# Side-chain fit between a nanobody and YjbR

The starting design is a nanobody (VHH) that rests all three CDR loops against the YjbR protein from Pseudonocardiaceae. Every binding effect described here, like every structure, is computed rather than measured.

Target sequence: MNEITNGLQALVARDFQFAHPRDADGGLVAVVGIRVHRGVFDIVQLFSEHEADAARIPGDEPDVLFPSKVLWRTTGPAHEVIAELLALSEPAPDLGAQPTGCWLPTHAGRSTWLAATA

Starting nanobody: QLQLQESGPGLVKPSETLSLTCTVSGGSVSNLLIAWGWIRQPPGKGLEWIGHIFNNVLTFYEPSLENRVTISVDTSKNQFSLKLSSVTAADTAVYYCAREFYSTGEEHRGQGTLVTVSS

In silico complex, binder last:
Amino acid sequence: MNEITNGLQALVARDFQFAHPRDADGGLVAVVGIRVHRGVFDIVQLFSEHEADAARIPGDEPDVLFPSKVLWRTTGPAHEVIAELLALSEPAPDLGAQPTGCWLPTHAGRSTWLAATA
Amino acid sequence: QLQLQESGPGLVKPSETLSLTCTVSGGSVSNLLIAWGWIRQPPGKGLEWIGHIFNNVLTFYEPSLENRVTISVDTSKNQFSLKLSSVTAADTAVYYCAREFYSTGEEHRGQGTLVTVSS
Repeated sequence: MNEITNGLQALVARDFQFAHPRDADGGLVAVVGIRVHRGVFDIVQLFSEHEADAARIPGDEPDVLFPSKVLWRTTGPAHEVIAELLALSEPAPDLGAQPTGCWLPTHAGRSTWLAATA
Repeated sequence: QLQLQESGPGLVKPSETLSLTCTVSGGSVSNLLIAWGWIRQPPGKGLEWIGHIFNNVLTFYEPSLENRVTISVDTSKNQFSLKLSSVTAADTAVYYCAREFYSTGEEHRGQGTLVTVSS
């Protein structure tokens, strides 16, 4: 019905996997989507309709939520961030690290594994 | 002004499916970037998160319940629902439907409904 809902459906169809980290008090922090492919992580973080970010980062980054290197990044309203991420072209073939997934914290003391789908 | 109302049978037999509906008024289940979910409180215990659905697209469930739980939305009736299969006495609890906002952690809960699992 709306751009954000349609965008989330498109990200799911593109093999993004999602987690929803919580803070120590159990409050929701963000919806985090990650696609692991061709030696990169494509990541989106949705905080509100008006605050989101997305990035493509090298697959050897140890912390996908706070990367030290970025290949591409955008921030802004959720619908614009999702649209820009969906428009991002496939990375060039890469001879570097080929991660099989990553861990994301979900709530106090727990993490979820987001696996590569390629 | 937002109102969440749980409805469904208060008594469920072991091995059957617990089924509850939350009717939303004063708001829309189609609201953007809102999690619609279920929590429960077993007798004498703390609140336990069951799961939620985000933007009618993404479902997230408590890992220990994941194989038995389904949350769905009916936008035409402005409702969302919980199904918990293969129940046992351990599933006896007060069940609440809830709306959560991301980034603030804000929660709005219904009044709750007791579901007893008993022969």

Numbering is sequential along each chain and follows no antibody scheme. CDR1 lies by target Ile4, Ser48 and Glu49. CDR2 spans the target helix bearing Thr5 and Leu8 and the stretch from Phe18 to His20, while CDR3 meets the loop around target Arg22 and Leu28. Each candidate is made from, and compared with, the best design so far, called the reference.

## 1. Y102L and S103T

In CDR3, Tyr102 lies against target His20, Leu28, Ala30 and Val31, and Ser103 shares a backbone hydrogen bond with target Leu28. The predicted effect of Y102L with S103T on binding, judged against the reference, is a reduction. No reliable binding geometry emerges, and this candidate alone cannot show which replacement is responsible.

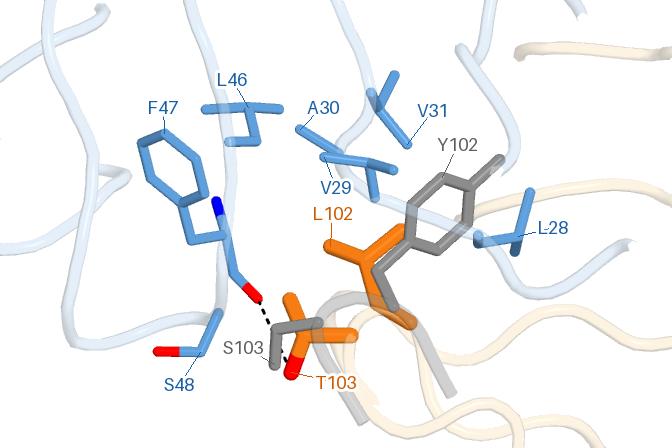
Y102L and S103T near target Leu28, Ala30 and Phe47, with old side chains gray, new ones orange and target residues blue. The close-ups each come from a single predicted structure, whose polar contacts are dashed; a bond that most other predictions lack is treated as absent in the text.

## 2. L33R and E100R

Leu33 in CDR1 touches target Ser48 and Glu49, while Glu100 in CDR3 contacts target Leu28 and forms a salt bridge with Arg22. The L33R/E100R variant is predicted to bind less avidly than the reference. Its placement is uncertain, but a positive charge facing target Arg22 plausibly contributes.

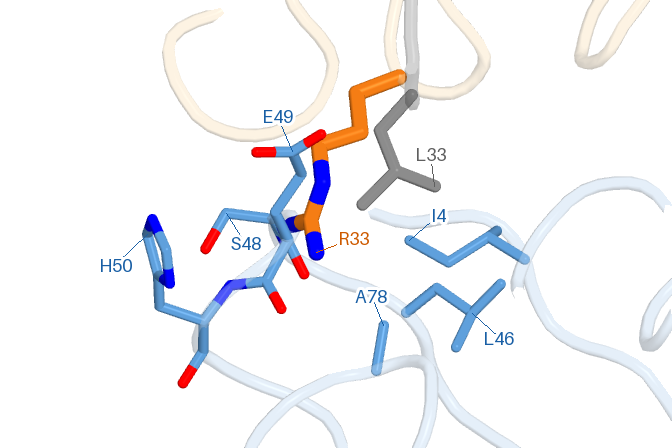
L33R, overlaid on the earlier design's pose, near target Ser48 and Glu49.

## 3. Y102L

This replacement alone removes the ring that meets target His20, Leu28, Ala30 and Val31. Against the reference, Y102L wins on predicted binding by a wide margin, and it is carried forward.

Leucine keeps target Leu28 and Ala30 and adds Val29, Leu46 and Phe47, suggesting that this nonpolar patch suits a compact aliphatic group better than a long phenol. Candidate 1 differs only by S103T, which marks threonine as the liability there.

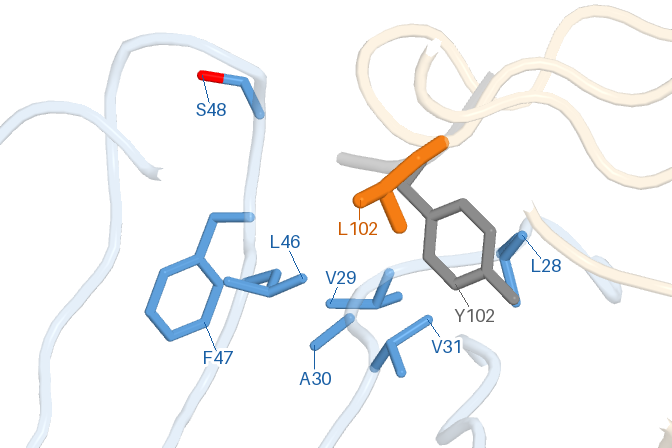
Y102L among target Leu28, Ala30, Leu46 and Phe47.

## 4. A35F

Ala35 in CDR1 only grazes target Leu28. In the prediction, A35F leaves affinity about unchanged, and the reference stands. The ring reaches target His20, Leu28 and Val31, but binder Leu102 loses target Val29 and Leu46, so gain and loss may cancel.

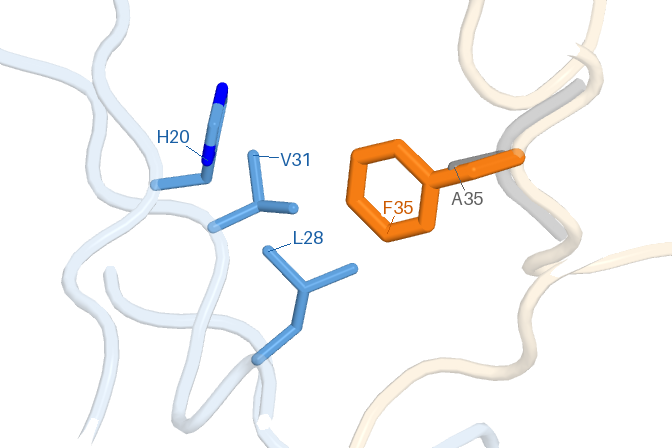
A35F beside target His20, Leu28 and Val31.

## 5. V57T and F60L

In CDR2, Val57 rests on target Leu8 and Gln9, and Phe60 covers target Phe18, Ala19 and His20. The complex bearing V57T and F60L is expected to be far looser than that of the reference. Its arrangement is unresolved, and either a hydroxyl beside nonpolar surface or the loss of a broad ring could be the cause.

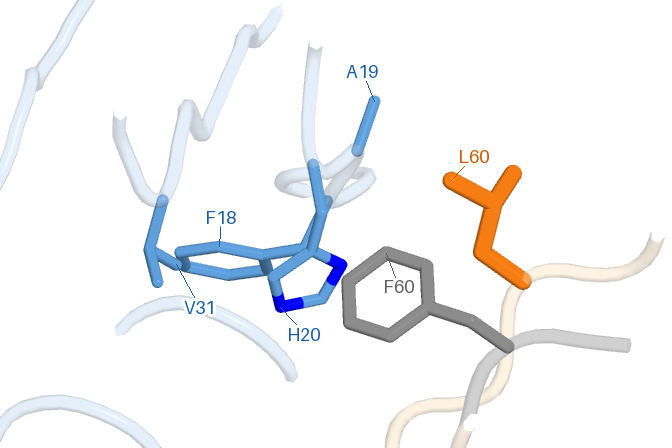
F60L beside target Phe18, Ala19 and His20.

## 6. L33F and N55A

Binder Leu33 adjoins target Ser48 and Glu49, while Asn55 in CDR2 hydrogen-bonds to target Thr5 and touches Leu8. For the L33F/N55A variant, the computed strength of binding shrinks.

Phe33 adds target Ile4 and Ala78, whereas Ala55 bonds to target Thr5 through its backbone and no longer reaches Leu8. Elsewhere, binder Leu58 gains target Leu8 and binder Ser103 bonds to the target Phe47 backbone, but binder Leu102 loses target Val29 and Leu46. The lost packing may outweigh the additions.

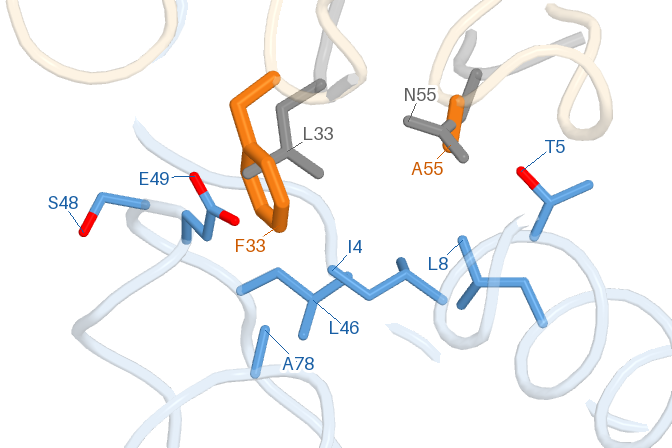
L33F and N55A near target Ile4, Thr5, Leu8 and Ala78.

## 7. A35Y and H52T

Binder Ala35 scarcely reaches target Leu28, and His52 in CDR2 hydrogen-bonds to target His20 and Arg22. The expected effect of A35Y with H52T, judged against the reference, is a large reduction in binding. The variant cannot be placed with confidence. Threonine may be too short to preserve histidine's bonds, or tyrosine may crowd the site.

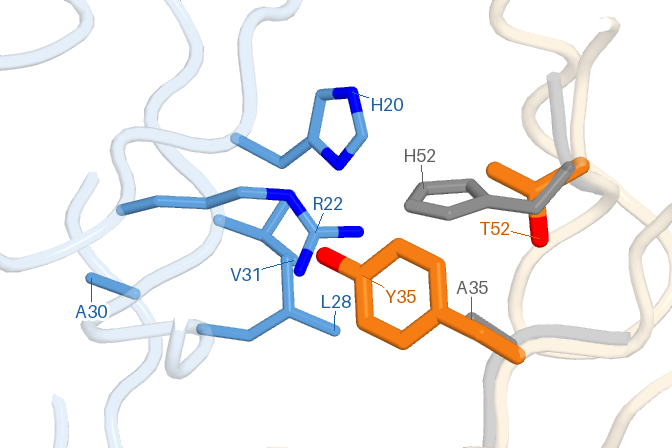
A35Y and H52T near target His20, Arg22 and Leu28.

## 8. L102V and S103G

Binder Leu102 occupies the patch between target Leu28 and Phe47, and in the reference Ser103 touches target Ser48. The L102V/S103G variant is expected to bind less avidly than the reference.

Valine retains target Leu28, Ala30 and Phe47 but misses Val29 and Leu46. Gly103 makes a backbone hydrogen bond with target Leu28, and binder Leu32 picks up target Glu49. These gains apparently do not repay the trimming of both side chains.

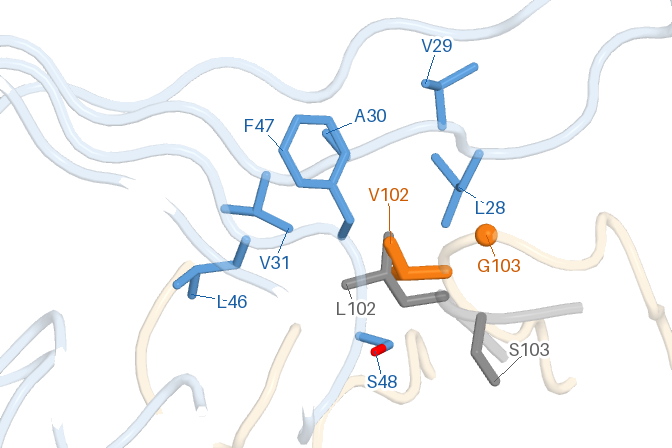
L102V and S103G near target Leu28, Phe47 and Ser48.

## 9. L33F and N55I

The replacements fall on Leu33, next to target Ser48 and Glu49, and Asn55, next to target Thr5 and Leu8. Against the reference, L33F with N55I loses heavily on modelled binding. No dependable structure results, but the drop exceeds that of candidate 6, suggesting that isoleucine fits position 55 worse than alanine.

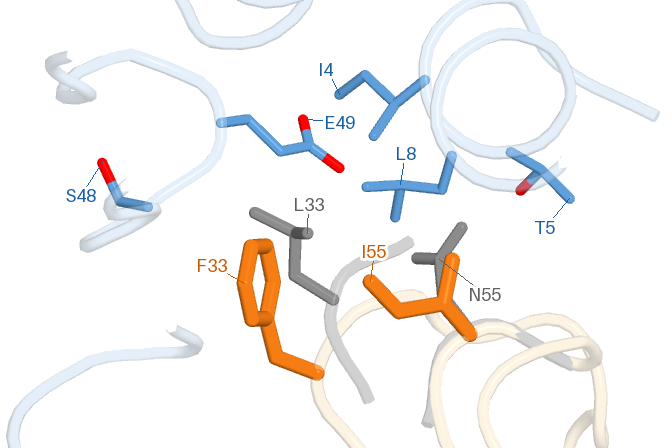
L33F and N55I near target Thr5, Leu8, Ser48 and Glu49.

## 10. L58G

Leu58 in CDR2 leans on Phe18 in a target strand. L58G sharply lowers this binder's predicted affinity, and the nanobody finds no convincing position. Glycine removes the hydrophobic side chain and frees the backbone, either of which could unsettle CDR2.

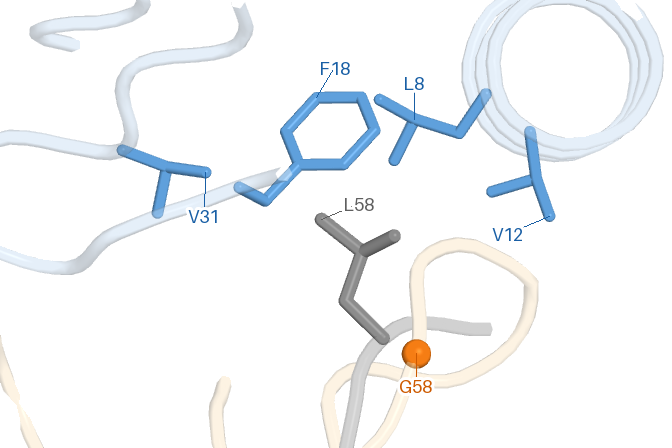
L58G, overlaid on the earlier design's pose, near target Val12 and Phe18.

## 11. N55H and L102M

Binder Asn55 meets target Thr5 and Leu8, while binder Leu102 contacts target Leu28 through Ala30, Leu46 and Phe47. The complex bearing N55H and L102M is predicted to be much looser than that of the reference. Its contacts are uncertain. A rigid ring may sit badly against the helix, or methionine may match the patch less well than leucine.

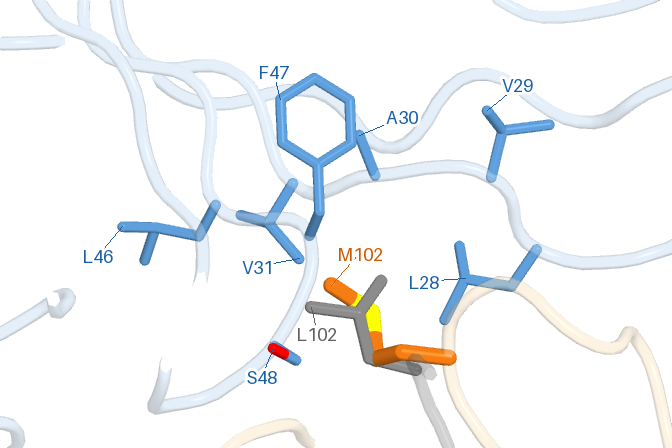
L102M among target Leu28, Ala30, Leu46 and Phe47.

## 12. N55I

Here only Asn55 changes, the residue that bonds to target Thr5 and touches Leu8. For the N55I variant, the modelled strength of binding shrinks greatly, with no well-defined complex. This replacement is thus enough to account for candidate 9. Isoleucine lacks the amide, and its branch close to the backbone may fit poorly against the helix.

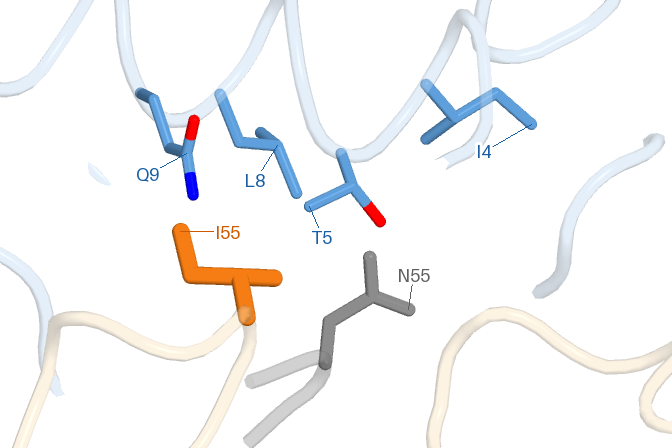
N55I beside target Ile4, Thr5 and Leu8.

## 13. A35F and F101D

Ala35 in CDR1 and Phe101 in CDR3 each just brush target Leu28. The predicted effect of A35F with F101D on binding is an improvement, and this candidate becomes the reference.

Phe35 again meets target His20, Leu28 and Val31, while Asp101 makes no lasting target contact. Framework Trp49 loses target His20, and binder Leu102 loses target Val29. Since A35F alone is neutral, F101D appears to help, at least alongside Phe35, though the contacts do not clearly show why.

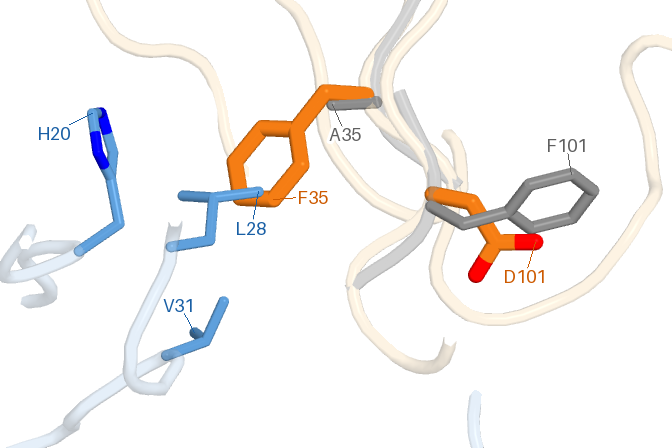
A35F and F101D near target His20, Leu28 and Val31.

## 14. S103L

Binder Ser103 sits against target Ser48. The S103L variant is predicted to bind far less avidly than the reference. Its geometry is unreliable, but the results with leucine and threonine together suggest little room for anything larger than serine.

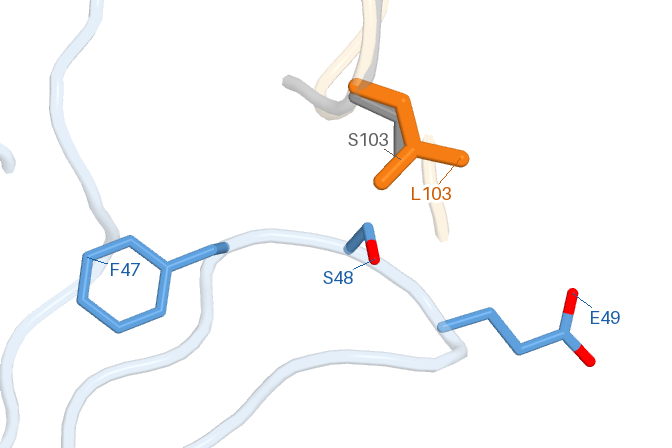
S103L, overlaid on the earlier design's pose, near target Phe47, Ser48 and Glu49.

## 15. L58W

Tryptophan replaces the leucine that contacts target Phe18. Against the reference, L58W loses on computed binding by a wide margin. No clear binding mode appears. With glycine also costly, the site probably calls for a hydrophobic group of intermediate size.

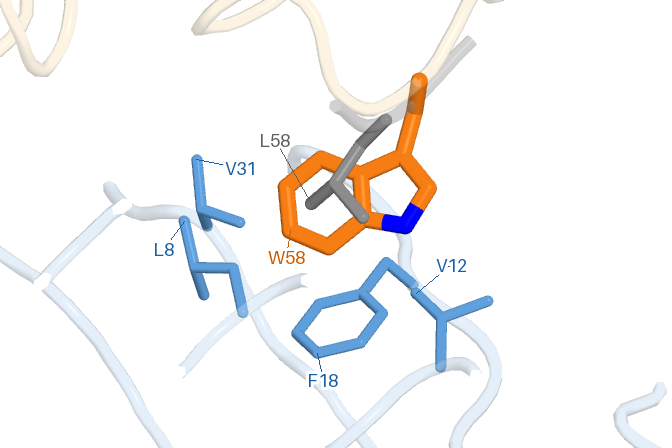
L58W near target Leu8, Val12 and Phe18.

## 16. V57Y

Binder Val57 lies on the target helix at Leu8 and Gln9. V57Y is predicted to lower affinity steeply. The new contacts cannot be assigned, but a long aromatic side chain may hold CDR2 away from the helix.

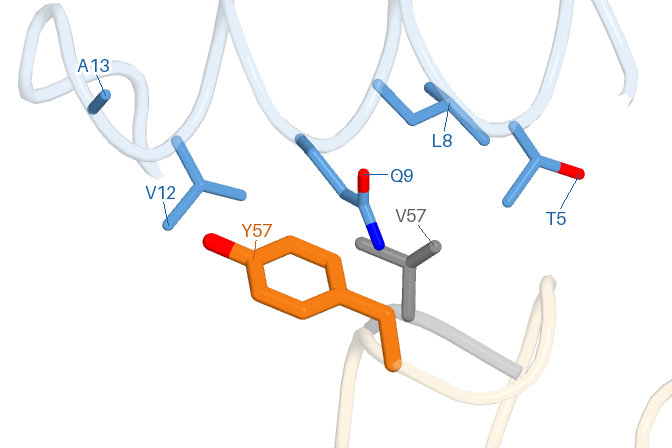
V57Y, overlaid on the earlier design's pose, near target Leu8, Gln9 and Val12.

## 17. L33F and N55M

Binder Leu33 still touches target Ser48 and Glu49, and binder Asn55 still engages target Thr5 and Leu8. The complex bearing L33F and N55M is expected to be tighter than that of the reference, and both replacements are kept.

Phe33 adds target Ile4, Leu46, Phe47 and Ala78, although binder Leu102 gives up Leu46. Met55 forgoes the hydrogen bond and lies along target Ile4, Thr5 and Leu8. Its flexible, unbranched chain may follow the helix as alanine and isoleucine cannot. Neither replacement is tested alone, however, and the earlier L33F pairings lack Phe35 and Asp101, so the credit cannot be divided.

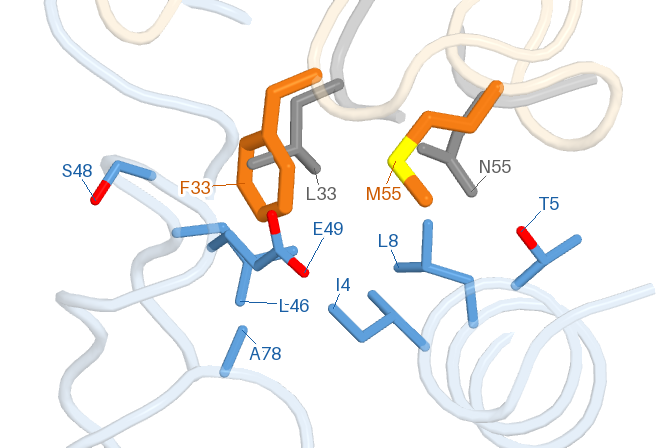
L33F and N55M near target Ile4, Thr5, Leu8, Leu46 and Ala78.

## The resulting design

The best design overall is candidate 17, which carries L33F, A35F, N55M, F101D and Y102L. It is predicted to bind far better than the start, through a confidently modelled interface.

Final sequence: QLQLQESGPGLVKPSETLSLTCTVSGGSVSNLFIFWGWIRQPPGKGLEWIGHIFMNVLTFYEPSLENRVTISVDTSKNQFSLKLSSVTAADTAVYYCAREDLSTGEEHRGQGTLVTVSS

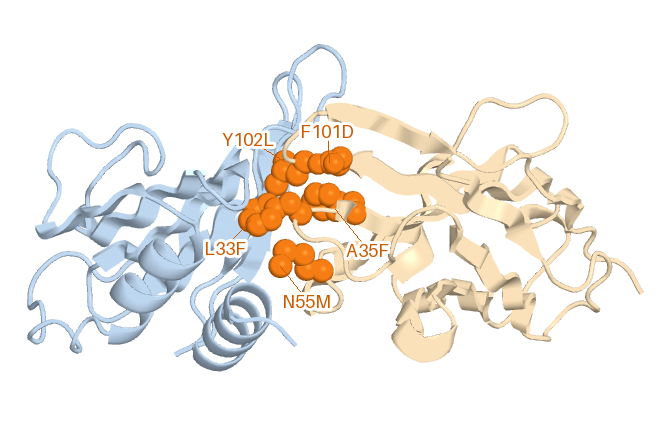
The whole final complex, with the target pale blue, the binder pale orange and side chains that differ from the start as orange spheres.

## What this target wants from a binder

The predictions favor a largely nonpolar surface with closely sized side chains. The clearest preference is for leucine at binder position 102, against target Leu28, Ala30 and Phe47. In CDR2, Phe54, Met55 and Val57 surround target Leu8, while Leu58 and Phe60 cover target Phe18. In CDR1, Phe33 is favored together with Met55, and Phe35 together with CDR3's Asp101. The favored design also retains polar links from binder Glu100 to target Arg22 and from binder His52 to target His20, though neither is probed in isolation.

The predictions argue against threonine or leucine at binder position 103, isoleucine at 55, tyrosine at 57, and glycine or tryptophan at 58. On the weaker evidence of paired replacements, they also discourage reversing the charge at 100, shortening His52 or Phe60, and exchanging Leu102 for valine or methionine.